Biochemist: The target is a penicillin-binding C-terminal domain-containing protein from unclassified Elusimicrobiota.

Target sequence: MARNKMKSTTTFEEREIPCHRLASVSIEYPRNGETITHPSYTVQISAIPEAIGVEISIDGGEWLACRESLGLWWYDWERYEPGEHRLLVRISKDGGIVETSTPRRFTVILPS

Starting antibody Fv, numbered sequentially along each chain: VH: EVQLVESGGGLIQPGGSLRLSCVVSGFIFSSSNMSWIRQAPGKGLEWVSVITSSGNTKYADSVKGRFTISRDSSQNTLYLQMNSLRAEDTAVYYCARNKYGFDAWGQGTLVTVSS VL: DIQMTQSPSPLSASVGDRVTITCQASQDIIFMLNWYQQKPGKAPKLLIHDADFLKAGVPSRFSGSGSGTDFTFTISSLQPEDIATYYCQQGDNYPWTFGGGTKVEIK

Structure prediction before any mutation:
């Protein structure tokens, strides 16, 4: 099961040391530690081709379906609070297999 | 400052009813997931119920059919309606915000169910 | 239901000691494990979420690790103010469940 997902890596020997693995599902945007200042944001998610569905949990909330387009998965997020946020995504595959990403953390600052 | 203040606890006979309230401030209540968690005297913590920002509710099996969680977003108040109370429901009841864990707690209100 | 088993309980240690508490889940919860501190007469306080993330404002002597079913909570150098009962809690699946608690005392 995906415990702690790493960014995609390319060098063979260096990737072995930090336990490099290709992530089954990964949040591409927002980036870890990013600051979001717009009142809406589209979350971009990559997943392995075998994924038949991707869901997102925002701040520990219920799992919500993401839409597939252009070989990626997306969630259009609006009406969020200022402050720190955490996202998780998970995939489903044939046979009912579910794999969950590492947490994505970032900050929202909205104009007053 | 995030604040949660429970009230409504007291002494009640088995089979009785009580309604707990939790008044909150310092965060957007209507978009938050909220739980009740209880702790029997000298015992550990037990999750009781949650209401999500979308209004969905879940309950521990020990309270299903007897307790009802609800909220009034206009008054920033979370409720727990407790019916058919039993001695094993005796506990301090905490309201808590669910975010990534129970990241904000009230100080609790004591419910004692005793004949 | 996912059962959470903590050990040891209770635990006695000296000021300055490294304290380790373990928590086992009855099934795989990946990293969805939280740690709480509770002092007598007070509400619990979240210290660590997602197995190893310290909540803002929590002293760096506290740490967490683990995944799957086996998790560890560590106080690197026990301070007198750390006397409390510590609880683990899984947030993977309803009903959300807590460990039985580990009371940490100074000997």
């Amino acid at each position: 099961m995906a415990r702690n997902k790493m960014k995609s890596t390319t060098t063979f020997e260096e990737r072995e040391i930090p336990c490099h693995r290709l992530a089954s599902v990964s949040i591409e945007y927002p980036r870890n530690g990013e600051t979001i200042t717009h009142p809406s944001y589209t979350v971009q998610i990559s997943a392995i081709p075998e994924a038949i569905g991707v869901e997102i949990s925002i701040d520990g909330g219920e799992w919500l379906a993401c839409r597939e387009s252009l070989g990626l998965w997306w969630y259009d997020w609006e009406r969020y609070e200022p402050g720190e946020h955490r996202l998780l995504v998970r995939i489903s595959k044939d046979g009912g297999i579910v794999e969950t990403s590492t947490p994505r953390r970032f900050t929202v600052i909205l104009p007053s | 400052e995030v604040q949660l203040v429970e009230s409504g606890g007291g002494l009640i006979q088995p089979g009785g009813s009580l309604r707990l309230s939790c008044v909150v401030s310092g965060f957007i209540f209507s978009s938050s997931n909220m739980s009740w968690i209880r702790q029997a005297p000298g015992k550990g913590l037990e999750w009781v119920s949650v209401i999500t920002s979308s209004g969905n509710t879940k309950y521990a099996d020990s309270v299903k059919g007897r307790f009802t969680i609800s909220r009034d977003s206009s008054q920033n108040t979370l409720y727990l309606q407790m019916n058919s109370l039993r001695a094993e429901d005796t506990a301090v009841y905490y309201c808590a915000r669910n975010k990534y864990g129970f990241d904000a707690w009230g100080q609790g209100t004591l419910v004692t169910v005793s004949s | 239901d996912i059962q959470m088993t903590q050990s040891p309980s209770p635990l006695s240690a000296s000021v300055g000691d490294r304290v380790t508490i373990t928590c086992q889940a009855s099934q795989d919860i990946i990293f969805m494990l939280n740690w709480y501190q509770q002092k007598p007469g007070k509400a619990p306080k979240l210290l660590i979420h997602d197995a190893d993330f310290l909540k803002a404002g929590v002293p760096s002597r506290f740490s967490g690790s683990g995944s799957g079913t086996d998790f560890t909570f560590t106080i690197s150098s026990l301070q007198p103010e750390d006397i409390a009962t510590y609880y683990c809690q899984q947030g993977d699946n309803y009903p959300w469940t807590f460990g039985g608690g580990t009371k940490v005392e100074i000997k």

Structural biologist: Every structure and outcome here is computed, and none is measured in an assay.

Biochemist: What comes of heavy p.Ser31Tyr and p.Tyr100Trp with light p.Phe53Arg?

Structural biologist: The trio is favored by the calculation and becomes the parent sequence, our running best. Heavy Tyr31 in CDR-H1 rests against target Arg79, Tyr80 and Glu81, where serine had no stable contact. Heavy 100 in CDR-H3 moves from target Arg86 to Asp59 and Glu84, with a backbone hydrogen bond to Asp59. Light Arg53 in CDR-L2 still lies against target Arg105, now pairing like charges. The larger heavy side chains may help, but the pose also shifts, and no change can be credited alone.

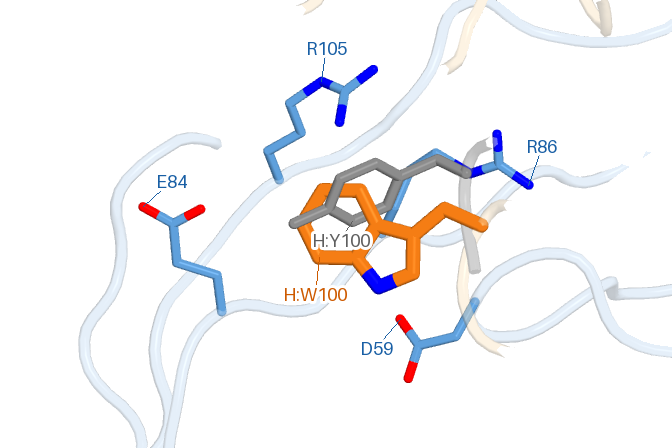
Heavy p.Tyr100Trp near target Asp59, Glu84 and Arg86, with the old side chain gray, the new orange and the target blue. Dashes in these pictures mark polar contacts in a single prediction; the text goes by what most predictions agree on, which may be fewer bonds.

Biochemist: What about heavy p.Trp100Lys?

Structural biologist: It is predicted to be very damaging, and no reliable pose emerges. Despite the acidic target Asp59 and Glu84, this position may need nonpolar bulk more than positive charge.

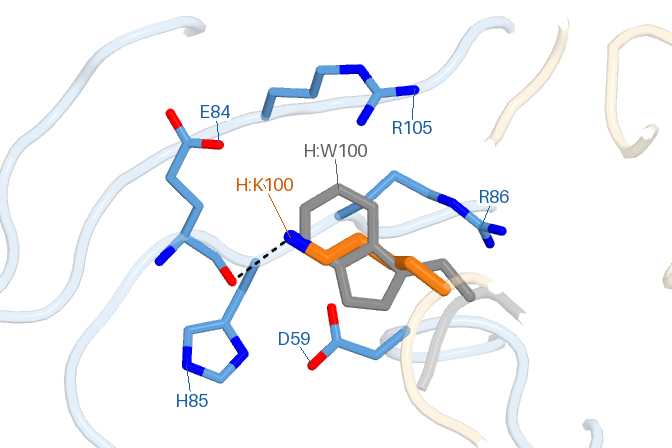
Heavy p.Trp100Lys with target Asp59, Glu84 and Arg86.

Biochemist: And light p.Phe31Tyr, in CDR-L1?

Structural biologist: It underperforms in silico. The ring stays against target Leu88 and Pro103 and adds a hydrogen bond to the Ser101 backbone. Perhaps that bond doesn't repay the cost of stripping water from a hydroxyl beside this nonpolar patch.

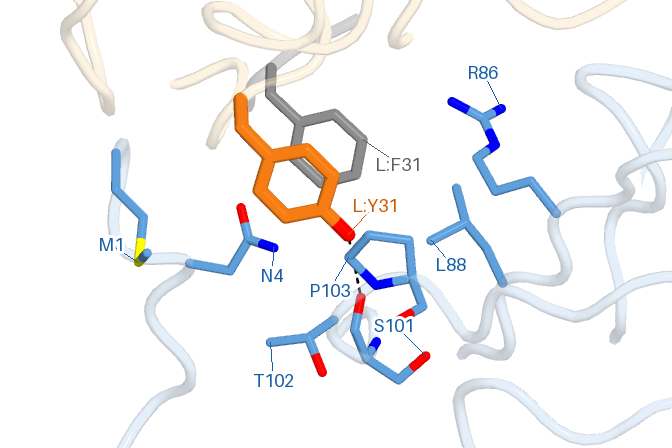
Light p.Phe31Tyr with target Leu88, Ser101 and Pro103.

Biochemist: How do heavy p.Tyr31Ser, p.Lys99Arg and p.Trp100Tyr fare together?

Structural biologist: They are predicted to bind worse. Heavy Arg99 gains a salt bridge to target Asp59, and heavy Tyr100 trades the Asp59 backbone bond for bonds to the target's Glu84 and His85 backbone. Heavy Ser31, however, only grazes target Arg79. Losing that ring may outweigh the new polar contacts.

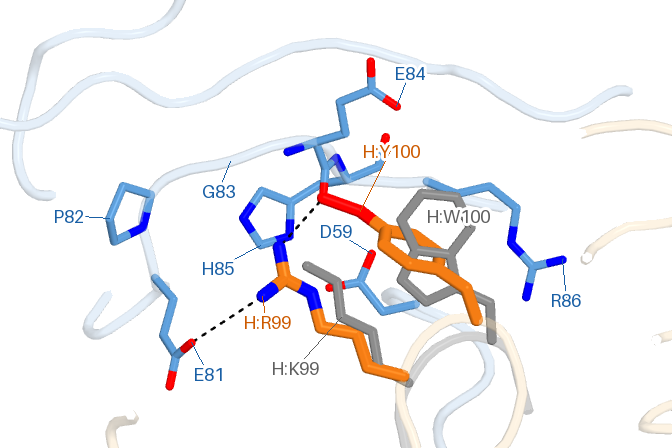
Heavy p.Trp100Tyr and p.Lys99Arg with target Asp59, Glu84, His85 and Arg86.

Biochemist: What does heavy p.Thr52Met do in CDR-H2?

Structural biologist: It is predicted to be tolerated, with no clear gain, so threonine stays. Either side chain lies against target Glu62, and heavy Ser54 now hydrogen-bonds to that glutamate. The extra length seems to offer little.

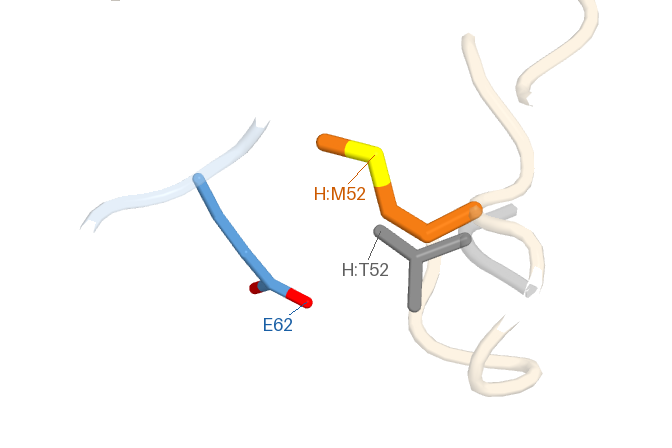
Heavy p.Thr52Met beside target Glu62.

Biochemist: And light p.Asp50Arg?

Structural biologist: The calculation strongly disfavors it and finds no dependable pose. This CDR-L2 aspartate forms salt bridges with target Arg86 and Arg105, so reversing its charge probably turns attraction into repulsion.

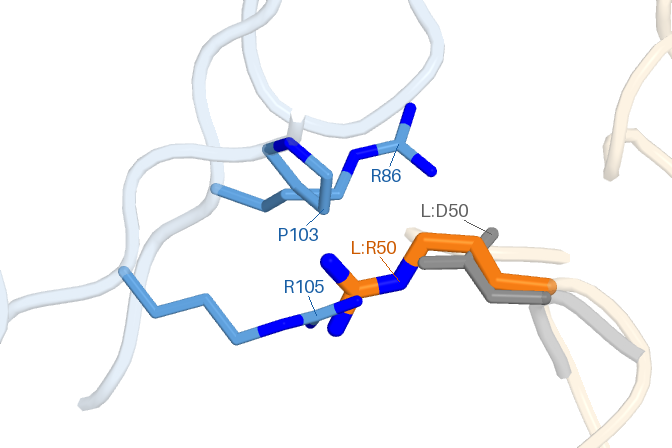
Light p.Asp50Arg, laid onto the parent's pose, with target Arg86 and Arg105.

Biochemist: How about heavy p.Asn56Asp with light p.Ile30Asp and p.Arg53Tyr?

Structural biologist: That combination is less likely to bind, by the model. Heavy 56 loses its hydrogen bond to target Glu62, plausibly because two acids repel. Light Asp30 hardly reaches target Thr100, where isoleucine made close contact. Light Tyr53 keeps touching target Arg105 without the like charge, but any benefit is masked.

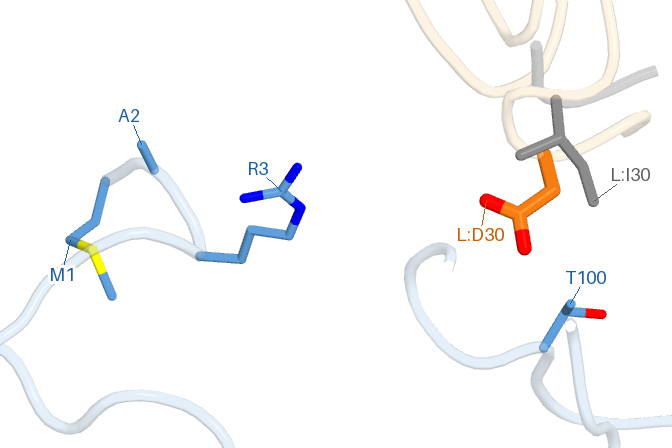
Light p.Ile30Asp near target Thr100.

Biochemist: What happens with heavy p.Lys99Ser?

Structural biologist: It is predicted to bind far worse, with no trustworthy pose. The CDR-H3 lysine lies along target Asp59 and hydrogen-bonds to the Glu84 backbone. Serine presumably lacks the reach and charge for this acidic patch.

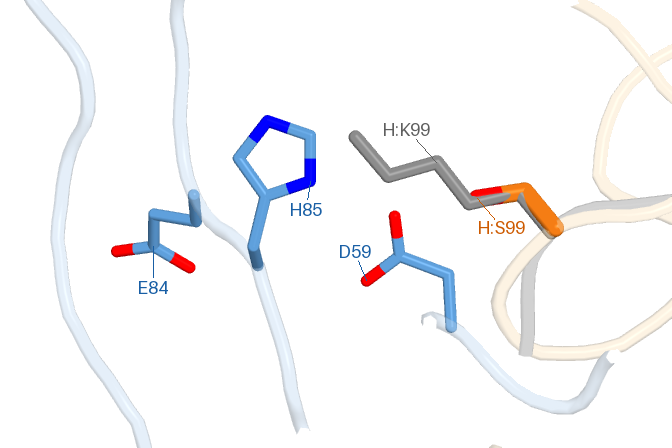
Heavy p.Lys99Ser, laid onto the parent's pose, with target Asp59, Glu84 and His85.

Biochemist: And heavy p.Ile28Thr and p.Ser30Arg with light p.Asp50Glu?

Structural biologist: The set underperforms badly in silico, leaving the pose uncertain. In the parent, heavy Ile28 and Ser30 bond through their backbones to target Glu81 and Arg79. Heavy Arg30 could repel Arg79, and the longer light Glu50 could misplace its charge at target Arg86 and Arg105, but the causes can't be separated.

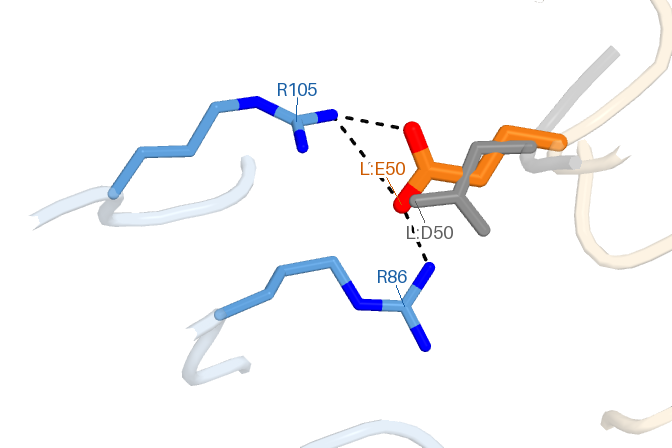
Light p.Asp50Glu with target Arg86 and Arg105.

Biochemist: What about heavy p.Trp100Leu?

Structural biologist: The calculation finds it about neutral, so tryptophan stays. Leucine keeps the contact and backbone bond with target Asp59 but leaves Glu84. Heavy Lys99 also loses its Glu84 bond, while heavy Arg97 gains a salt bridge to target Glu81. Set beside the lysine round, this suggests that uncharged bulk matters more than a ring.

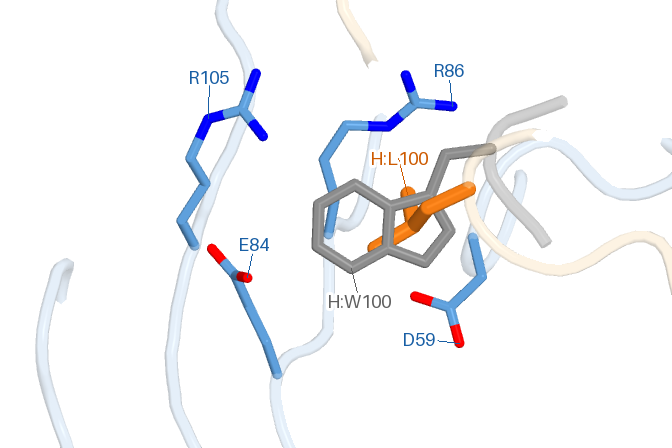
Heavy p.Trp100Leu with target Asp59, Glu84 and Arg86.

Biochemist: How do heavy p.Ser54Ile and p.Lys58Tyr with light p.Asp92Tyr do?

Structural biologist: They are predicted to bind far better and become the parent sequence. All the old side chains merely brushed the target. In CDR-H2, heavy Ile54 now meets the nonpolar target Leu64, and heavy Tyr58 rests on and hydrogen-bonds to target Glu62. In CDR-L3, light Tyr92 lies against target Trp63, bonds to it through the backbone, and hydrogen-bonds to target Arg90. Filling these loose spots probably helps, though the credit belongs to the group.

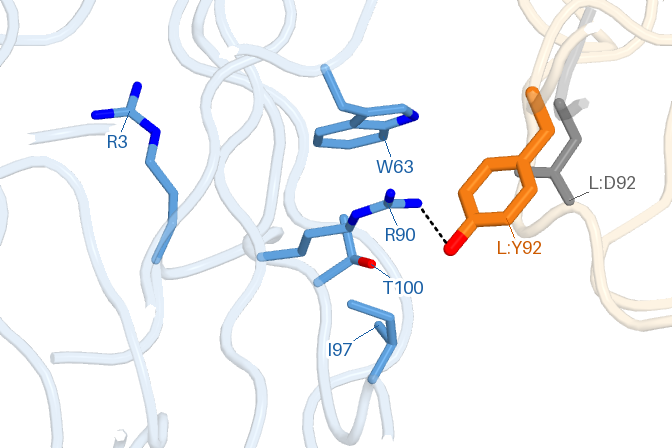
Light p.Asp92Tyr with target Trp63, Arg90 and Thr100.

Biochemist: What of heavy p.Tyr31Trp and p.Ser32Gly with light p.Tyr92Asn?

Structural biologist: They are heavily disfavored by the calculation. Heavy Trp31 covers the same target residues as tyrosine, Gly32 loses a faint touch on target Glu81, and heavy Ser30 loses its bond to target Arg79. Light Asn92 retains the backbone bond to target Trp63 but gives up the packing there and the Arg90 bond. The missing ring is a plausible cause, as is a loosened CDR-H1.

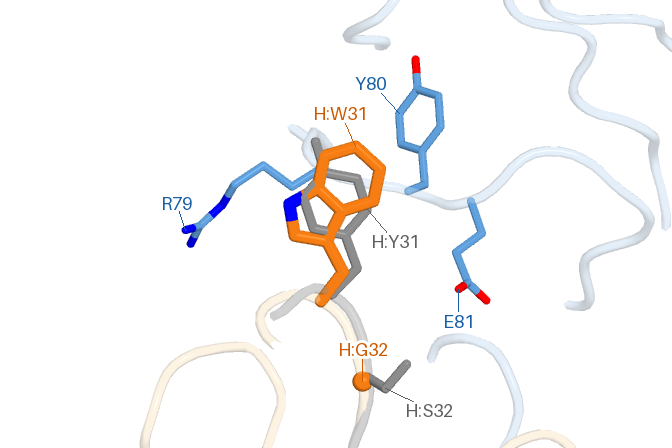
Heavy p.Tyr31Trp and p.Ser32Gly with target Arg79, Tyr80 and Glu81.

Biochemist: And light p.Tyr94Leu, in CDR-L3?

Structural biologist: It is predicted to be advantageous and is carried forward. Leucine scarcely reaches target Glu62, which tyrosine pressed against. Light Trp96 gains contact with target Gly61, while light Tyr92 loses its Arg90 bond. The contacts don't clearly explain the gain.

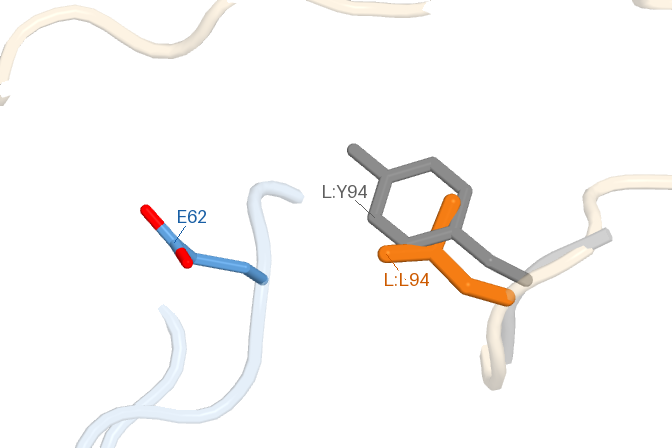
Light p.Tyr94Leu near target Glu62.

Biochemist: What follows from heavy p.Ser53Thr and p.Arg97Asn with light p.Gly91Ser?

Structural biologist: The model rates them less likely to bind. Heavy 53 loses its backbone bond to target Arg79, heavy 97 loses a marginal contact with target Glu81, and light 91 still just skims target Gly60. The lost bond may matter, as may altered loop shapes.

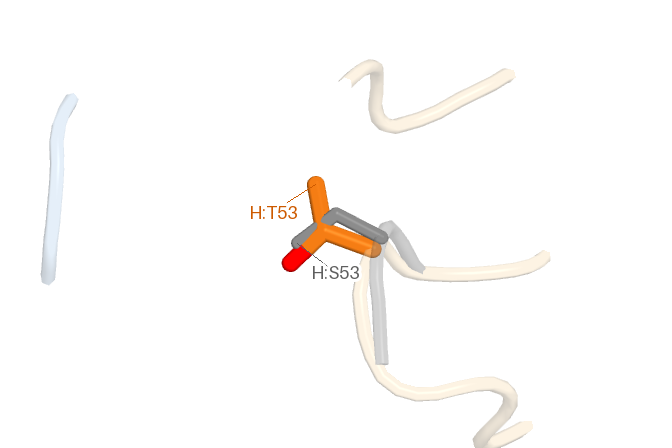
Close-up of heavy p.Ser53Thr, with no target residue near enough to draw.

Biochemist: And light p.Phe31Leu, p.Arg53Lys and p.Tyr92Arg?

Structural biologist: These are predicted to be severely damaging, and no convincing pose appears. They remove the rings lying on target Leu88, Pro103 and Trp63, keep a positive charge by target Arg105, and add one near target Arg90. Both lost packing and repulsion could contribute.

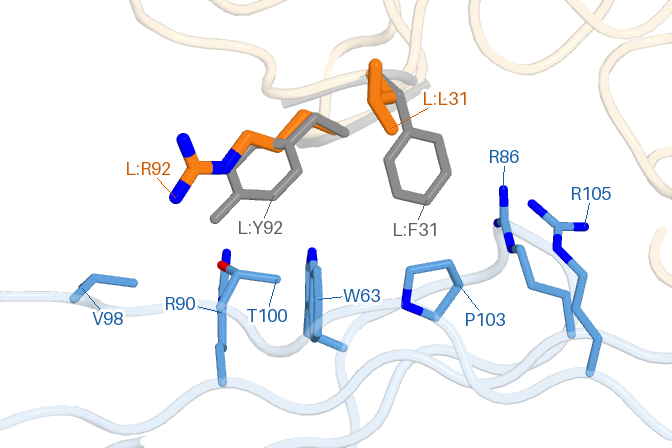
Light p.Phe31Leu and p.Tyr92Arg, laid onto the parent's pose, with target Trp63, Arg90 and Pro103.

Biochemist: Which design comes out best overall?

Structural biologist: The one combining heavy p.Ser31Tyr, p.Ser54Ile, p.Lys58Tyr and p.Tyr100Trp with light p.Phe53Arg, p.Asp92Tyr and p.Tyr94Leu. It is predicted to bind far better than the start, with a confidently modelled interface.

Its sequence: VH: EVQLVESGGGLIQPGGSLRLSCVVSGFIFSYSNMSWIRQAPGKGLEWVSVITSIGNTYYADSVKGRFTISRDSSQNTLYLQMNSLRAEDTAVYYCARNKWGFDAWGQGTLVTVSS VL: DIQMTQSPSPLSASVGDRVTITCQASQDIIFMLNWYQQKPGKAPKLLIHDADRLKAGVPSRFSGSGSGTDFTFTISSLQPEDIATYYCQQGYNLPWTFGGGTKVEIK

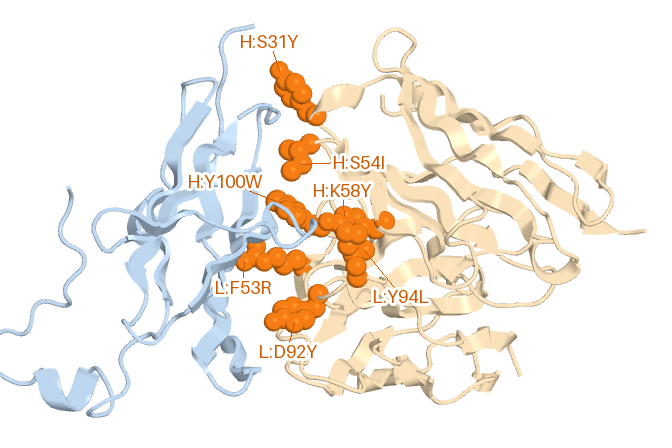
The final complex, with the target pale blue, the binder pale orange and the changed side chains as orange spheres.

Biochemist: So what does this target want from a binder?

Structural biologist: Single changes give the clearest evidence. The predictions favor aspartate at light 50 against target Arg86 and Arg105, and a long, positive side chain at heavy 99 by target Asp59 and Glu84. They favor uncharged bulk at heavy 100, phenylalanine at light 31 over target Leu88 and Pro103, and leucine over tyrosine at light 94.

Less directly, grouped changes support tyrosines at heavy 31, heavy 58 and light 92, meeting target Arg79 to Glu81, Glu62 and Trp63 respectively, plus isoleucine at heavy 54 against target Leu64.

The predictions argue against arginine at light 50, serine at heavy 99, lysine at heavy 100, a hydroxyl on the light 31 ring and, tentatively, an acid facing target Glu62. An added hydrogen bond alone doesn't ensure better predicted binding.